The target was an Xcc1710-like domain-containing protein: MKLQPDNSGAHQGITAYGSAFVEVNGIRYTHSIIVMPEGPVRAWPAPSFAALTHACFQDLIQTLSGSAMIELLLFGSGARLRFPSPQLMTPFVERNIALETMDSHAACRTYNILAAEGRRVAAALLVGPDA

The starting binder was a nanobody, numbered sequentially along its chain: QVQLVESGGGVVQPGRSLRLSCAASGFTFSDLSMGWYRQAPGKQRELVASIFVLVDQINYADSVKGRFTISRDNSKNTMYLQMNSLKPEDTAVYYCAKRVFLYRGGVYQYWGQGTQVTVSS

The predicted pose of the binder on its target:
């Protein structure tokens, strides 16, 4: 599906997605990624929902800490809505980082809307054939 | 400040239906999501159904898919949960909730008071 990000600046905008990929500013990614309005797209070493670990979410938090304060994290759980165990979410609760879980395509659309409104939003997206 | 008031709970036999309503009042700056949660005795509160307002995407817990339908009527500022084919394991207090962006930044979740649903013969 093609998307039309509503910005003309240096913002990272999601431009397309399909069953096993997400495209950011015209660049296709076939692996899990972290997207923020400012800064480069980051690889997220989380190959699938079943493979999620504490280390995956610690990596995510380190990536978020290296940028502007994020108001909301969108977790894209892959092809369908699936919620991580509460134990995996503890580091976000401790840091008062709000998190919304949705499937990865809904997360892409929500990210574009919020980023275009100037919200400090990040998207951590499960992407790939096993996502 | 948002206030949420649930209604429509009650006692019904297995296999029957109920419709819950959640009337919202008060000002919201920017809505993010709204949904229904439930808490059975001795259990943790769990998500039943949600709507992500910006993309109008609806999500259901696996245990209720195909039986429950969430909807809303923006003209009445009301959200609904249609519960069909009710089972004893659906017995719980049902809460509506709304997540919003605050003006100064950040996200907050408002809760209703809850409405009891009891499914028993």
């Amino acid at each position: 599906m093609k998307l039309q990000p509503d910005n003309s600046g240096a913002h990272q905008g999601i431009t397309a997605y399909g069953s096993a990929f997400v495209e950011v500013n015209g660049i296709r990614y076939t692996h899990s990624i972290i997207v923020m309005p400012e800064g480069p797209v980051r690889a997220w070493p989380a190959p699938s929902f079943a493979a999620l670990t504490h280390a995956c979410f610690q990596d995510l938090i380190q990536t978020l800490s290296g940028s502007a304060m994020i108001e909301l994290l969108l977790f894209g759980s892959g092809a369908r809505l699936r919620f991580p165990s509460p134990q995996l979410m503890t580091p976000f609760v401790e840091r008062n980082i709000a998190l919304e879980t949705m499937d990865s395509h809904a997360a892409c659309r929500t990210y574009n809307i919020l980023a275009a409104e100037g919200r400090r939003v990040a998207a951590a997206l499960l992407v790939g054939p096993d996502a | 400040q948002v206030q949420l008031v649930e209604s429509g709970g009650g006692v019904v036999q297995p296999g029957r239906s109920l419709r819950l309503s959640c009337a919202a009042s008060g000002f919201t700056f920017s809505d993010l999501s709204m949904g229904w949660y439930r808490q059975a005795p001795g259990k943790q509160r769990e998500l039943v159904a949600s709507i992500f307002v910006l993309v109008d995407q609806i999500n259901y817990a696996d245990s209720v898919k195909g039986r429950f339908t969430i909807s809303r009527d923006n003209s009445k500022n009301t959200m609904y949960l249609q519960m069909n084919s009710l089972k004893p394991e659906d017995t719980a207090v049902y809460y509506c909730a709304k997540r919003v962006f605050l003006y100064r930044g950040g996200v907050y979740q408002y809760w209703g008071q809850g409405t009891q649903v009891t499914v028993s013969s």

All structures and binding effects described here, however plausible, were computed rather than measured.

## Mutant 1

Leu102Val/Gly105Met changed two residues in the binder's CDR3 loop: Leu102 grazed target Arg119, and Gly105 grazed target Glu71 and Arg119. Predicted binding was reduced, so the start remained the working design. No reliable binding geometry emerged, perhaps because the edits restricted the loop's shape.

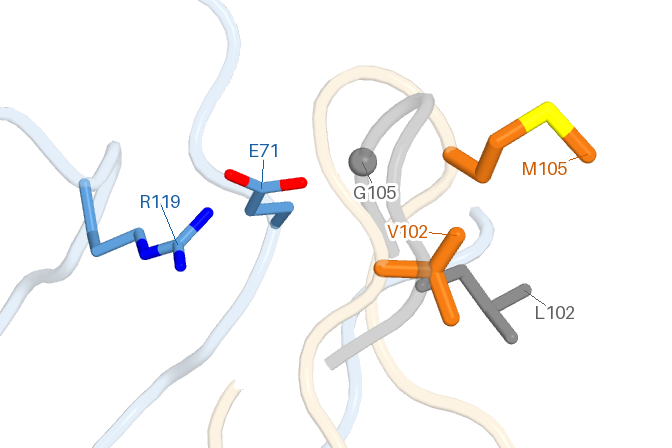
Leu102Val/Gly105Met beside target Glu71 and Arg119, with old side chains gray, new ones orange and target residues blue. In every panel, a dashed line is a polar contact in that particular model; only those that persist from model to model count as bonds in the text.

## Mutant 2

In Arg99Lys/Phe101Leu, the outgoing arginine had formed a salt bridge with target Glu100 and a hydrogen bond to the target's Leu99 backbone. The phenylalanine had rested against target Glu71, Leu72, Leu114 and Arg119. The modelled interaction got stronger, and this became the working design.

Lys99 kept the salt bridge without the backbone bond, while Leu101 kept every partner but target Leu72. Elsewhere, binder Phe52 reached target Leu81 and binder Gln57 bonded to target Arg109, although binder Leu32 left target Glu100 and binder Gly106 lost its bond to target Glu71. Smaller side chains may have let the binder settle differently.

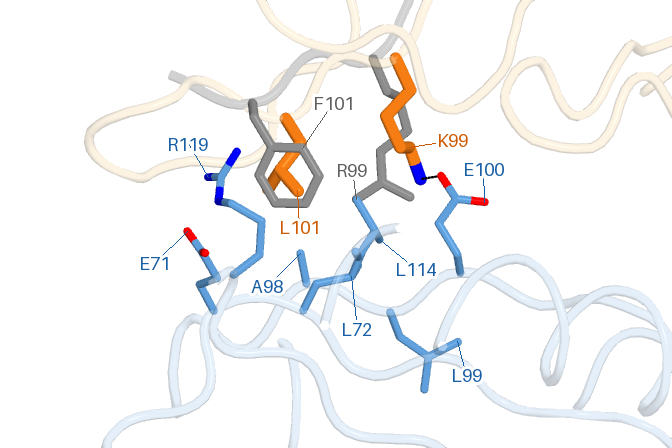
Arg99Lys/Phe101Leu among target Glu71, Leu72, Glu100, Leu114 and Arg119.

## Mutant 3

Leu101Phe restored the ring where leucine touched target Glu71, Leu114 and Arg119. This mutant was expected to be a weaker binder. It regained target Leu72, but binder Phe52 lost target Leu81, suggesting that bulk here compromised the fit elsewhere.

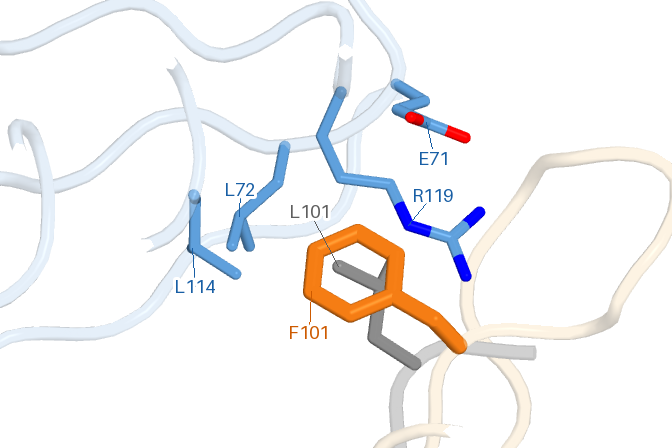
Leu101Phe with target Glu71, Leu72, Leu114 and Arg119.

## Mutant 4

Leu101Asp/Tyr103Glu replaced the same leucine and a tyrosine that brushed target Arg119. Predicted binding was greatly reduced, and the binder could not be placed confidently. Despite the nearby arginine, a charge beside target Leu114 may have been costly.

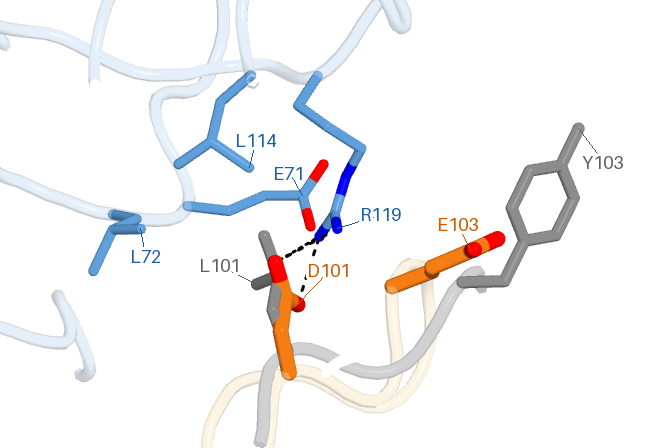
Leu101Asp/Tyr103Glu near target Glu71, Leu72, Leu114 and Arg119.

## Mutant 5

Lys99His exchanged the binder's salt-bridge partner for target Glu100. The modelled interaction got much weaker, with no dependable complex. Histidine, shorter and mostly uncharged, probably could not sustain the pairing that lysine and arginine both made.

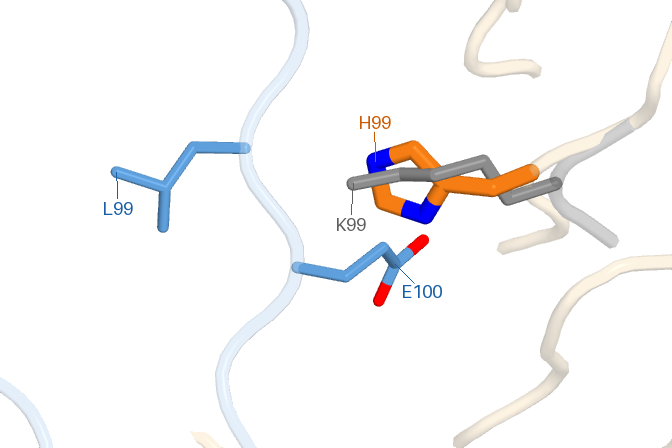
Lys99His beside target Leu99 and Glu100.

## Mutant 6

Leu32Val/Val107Thr altered a CDR1 leucine lying against target Leu72 and a CDR3 valine against target Ala98. A far weaker binder was expected, and its orientation was uncertain. Shortening one side chain and making the other polar plausibly eroded hydrophobic contact with the target's strands.

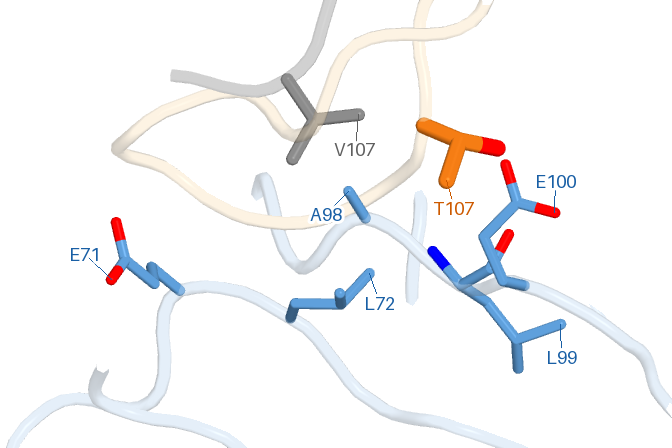
Val107Thr, overlaid on the working design's pose, near target Leu72 and Ala98.

## Mutant 7

Phe52Tyr added a hydroxyl to a CDR2 ring that touched target Leu81 and Met102. Predicted binding was reduced. The tyrosine kept target Met102 and hydrogen-bonded to target Glu100, but left Leu81. Among other shifts, binder Leu47 lost target Phe83, and binder Gln57 lost target Arg109. New polar contacts apparently did not repay those losses.

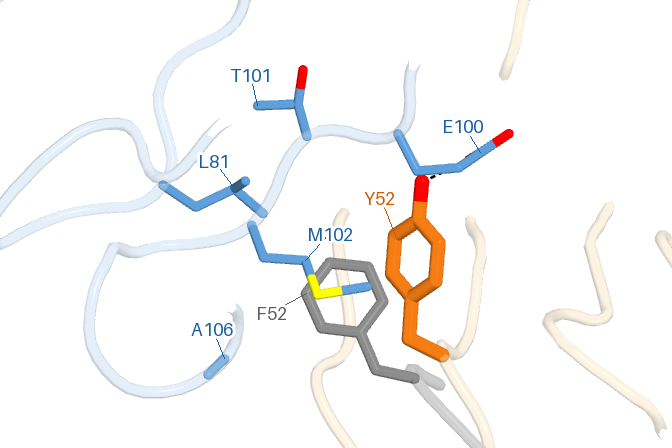
Phe52Tyr with target Leu81, Glu100 and Met102.

## Mutant 8

Leu102Asp/Val107Phe changed a leucine whose backbone now bonded to target Arg119, and the valine on target Ala98. Predicted binding was improved, and both edits entered the working design. Asp102 retained the backbone bond, while Phe107 spanned target Leu72 and Ala98. Broader hydrophobic cover or a negative charge near the arginine could have helped; neither edit was tested alone.

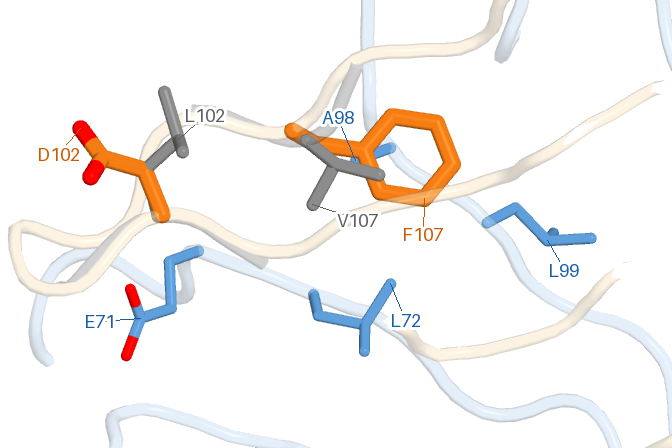
Leu102Asp/Val107Phe with target Glu71, Leu72, Ala98 and Leu99.

## Mutant 9

Gln57Lys/Tyr103Asp replaced a glutamine hydrogen-bonded to target Asp103 and Arg109, along with the tyrosine skimming target Arg119. The modelled interaction got weaker. Lys57 formed a salt bridge with target Asp103 but lost Arg109, while the binder's new aspartate remained peripheral. Neutral glutamine may better suit a site between opposite charges.

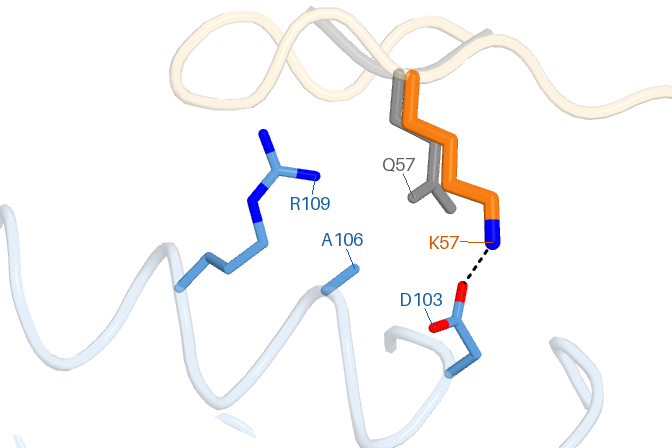
Gln57Lys beside target Asp103, Ala106 and Arg109.

## Mutant 10

Leu32Ala/Phe52Ile trimmed a leucine then touching target Leu72 and Glu100, and the ring contacting target Leu81, Met102 and Ala106. Predicted binding was sharply reduced. No convincing arrangement was found, possibly because too much nonpolar surface was removed at one or both sites.

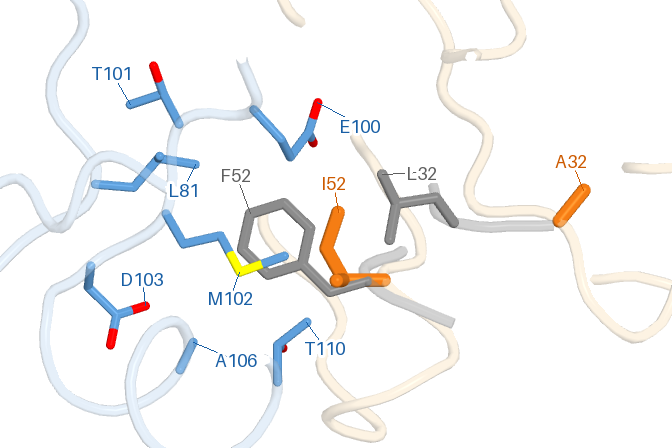
Leu32Ala/Phe52Ile, superimposed on the working design's pose, with target Leu81, Glu100, Met102 and Ala106.

## Mutant 11

Val55Ile enlarged a CDR2 residue seated against Arg109 and Thr110 on a target helix. The mutant was expected to be a stronger binder and became the working design. Isoleucine kept target Arg109 and traded Thr110 for Ala106, so its extra carbon probably offered a closer fit along the helix.

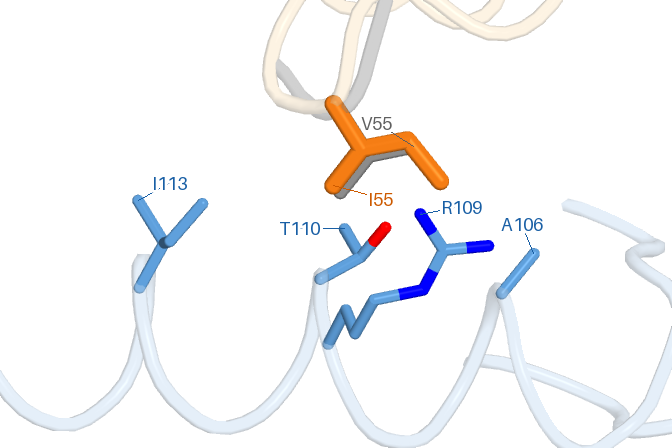
Val55Ile alongside target Ala106, Arg109, Thr110 and Ile113.

## Mutant 12

Before Leu101Tyr/Gly106Asn, the leucine leaned only on target Arg119, and the glycine lightly touched target Glu71 and Arg119. The modelled interaction became far weaker. Tyrosine still met target Arg119 and asparagine grazed Glu71, but binder Phe52 lost target Leu81 and Ala106. Added bulk in CDR3 may have displaced CDR2.

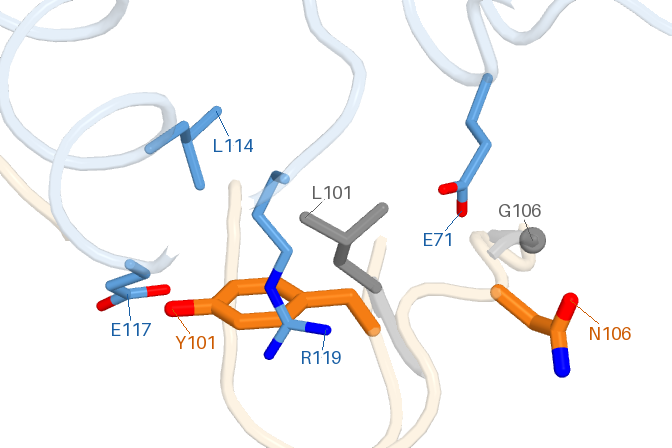
Leu101Tyr/Gly106Asn near target Glu71, Leu114, Glu117 and Arg119.

## Mutant 13

Leu101Phe was tried again in the updated working design, replacing the leucine against target Arg119. This time predicted binding was greatly reduced, leaving no trustworthy geometry. The intervening edits may have left less room to accommodate a ring.

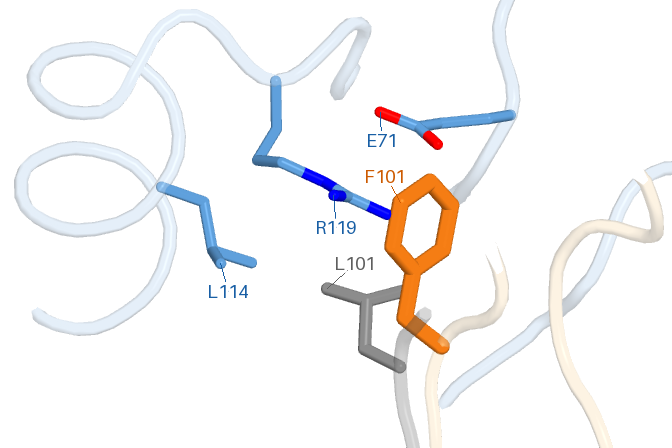
Leu101Phe, laid over the working design's pose, with target Glu71, Leu114 and Arg119.

## Mutant 14

Ser33Tyr/Arg104Trp replaced a CDR1 serine hydrogen-bonded to target Glu100 and a CDR3 arginine with no lasting target contact. The prediction was a much weaker binder, without a well-defined placement. Crowding around the glutamate was one possible cause, and a distorted CDR3 another.

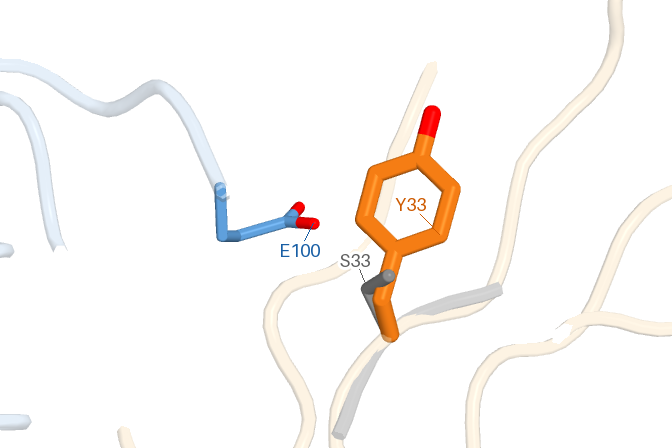
Ser33Tyr from the double mutant, beside target Glu100.

## Mutant 15

Ser33Tyr alone changed the serine bonded to target Glu100. Predicted binding was again greatly reduced, and the complex remained uncertain. This edit was therefore damaging by itself, probably because tyrosine could not fit the serine's space.

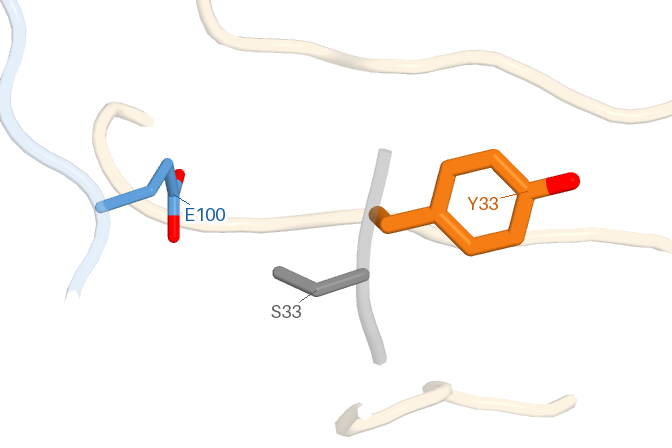
The single edit Ser33Tyr beside target Glu100.

## Mutant 16

Ile55Ser/Gly105Arg changed the isoleucine on target Ala106 and Arg109, and the glycine brushing target Glu71 and Arg119. The modelled interaction got much weaker, with no clear binding mode. Serine may have sacrificed helix packing, while arginine may have strained the loop or repelled target Arg119.

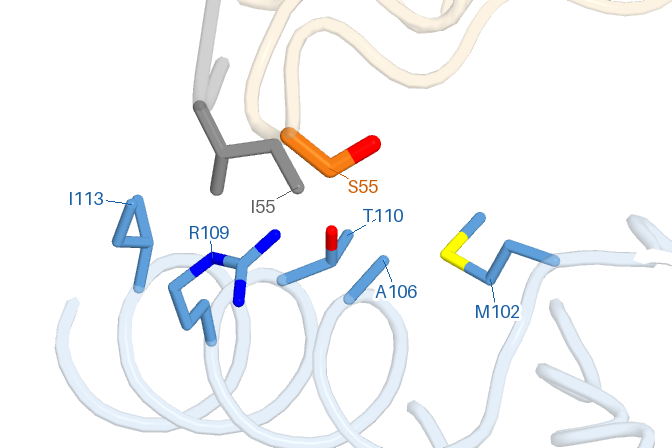
Ile55Ser with target Ala106, Arg109 and Thr110.

## The final design

The best design was mutant 11, carrying Val55Ile/Arg99Lys/Phe101Leu/Leu102Asp/Val107Phe. Its predicted binding was greatly improved over the start, and its interface was modelled with confidence.

Final sequence: QVQLVESGGGVVQPGRSLRLSCAASGFTFSDLSMGWYRQAPGKQRELVASIFVLIDQINYADSVKGRFTISRDNSKNTMYLQMNSLKPEDTAVYYCAKKVLDYRGGFYQYWGQGTQVTVSS

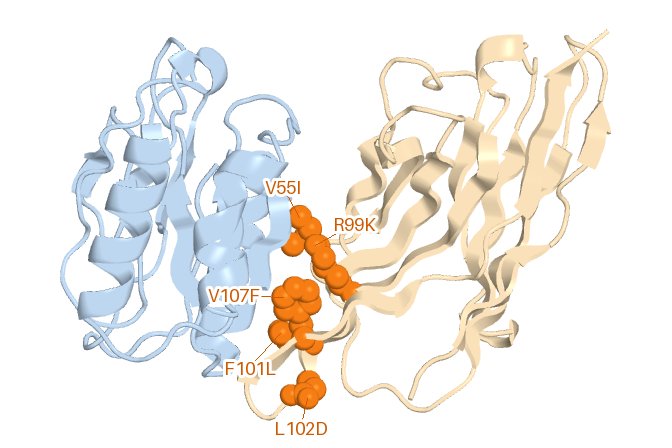
The final complex, with the target pale blue, the binder pale orange and side chains that differ from the start as orange spheres.

## What the predictions favored

Around target Glu100, the predictions favored a positive side chain at binder position 99 and a small hydrogen-bonding one at 33. Binder Gln57 provided another polar link, bridging target Asp103 and Arg109.

The preferred packing was nonpolar and sensitive to size: binder Phe52 against target Leu81, Met102 and Ala106, binder Ile55 on the helix, and binder Leu101 against target Arg119. Binder Phe107, covering target Leu72 and Ala98, was favored together with binder Asp102. The binder's Leu47, Leu54 and Asn59 also made contacts but were never varied.

The predictions argued against aromatic rings at binder position 101, tyrosine at 33 or 52, and histidine at 99. Shrinking binder residues 32, 52 or 55, making 101 or 103 acidic, or replacing glycines 105 or 106 also looked unfavorable, though that evidence came only from paired edits.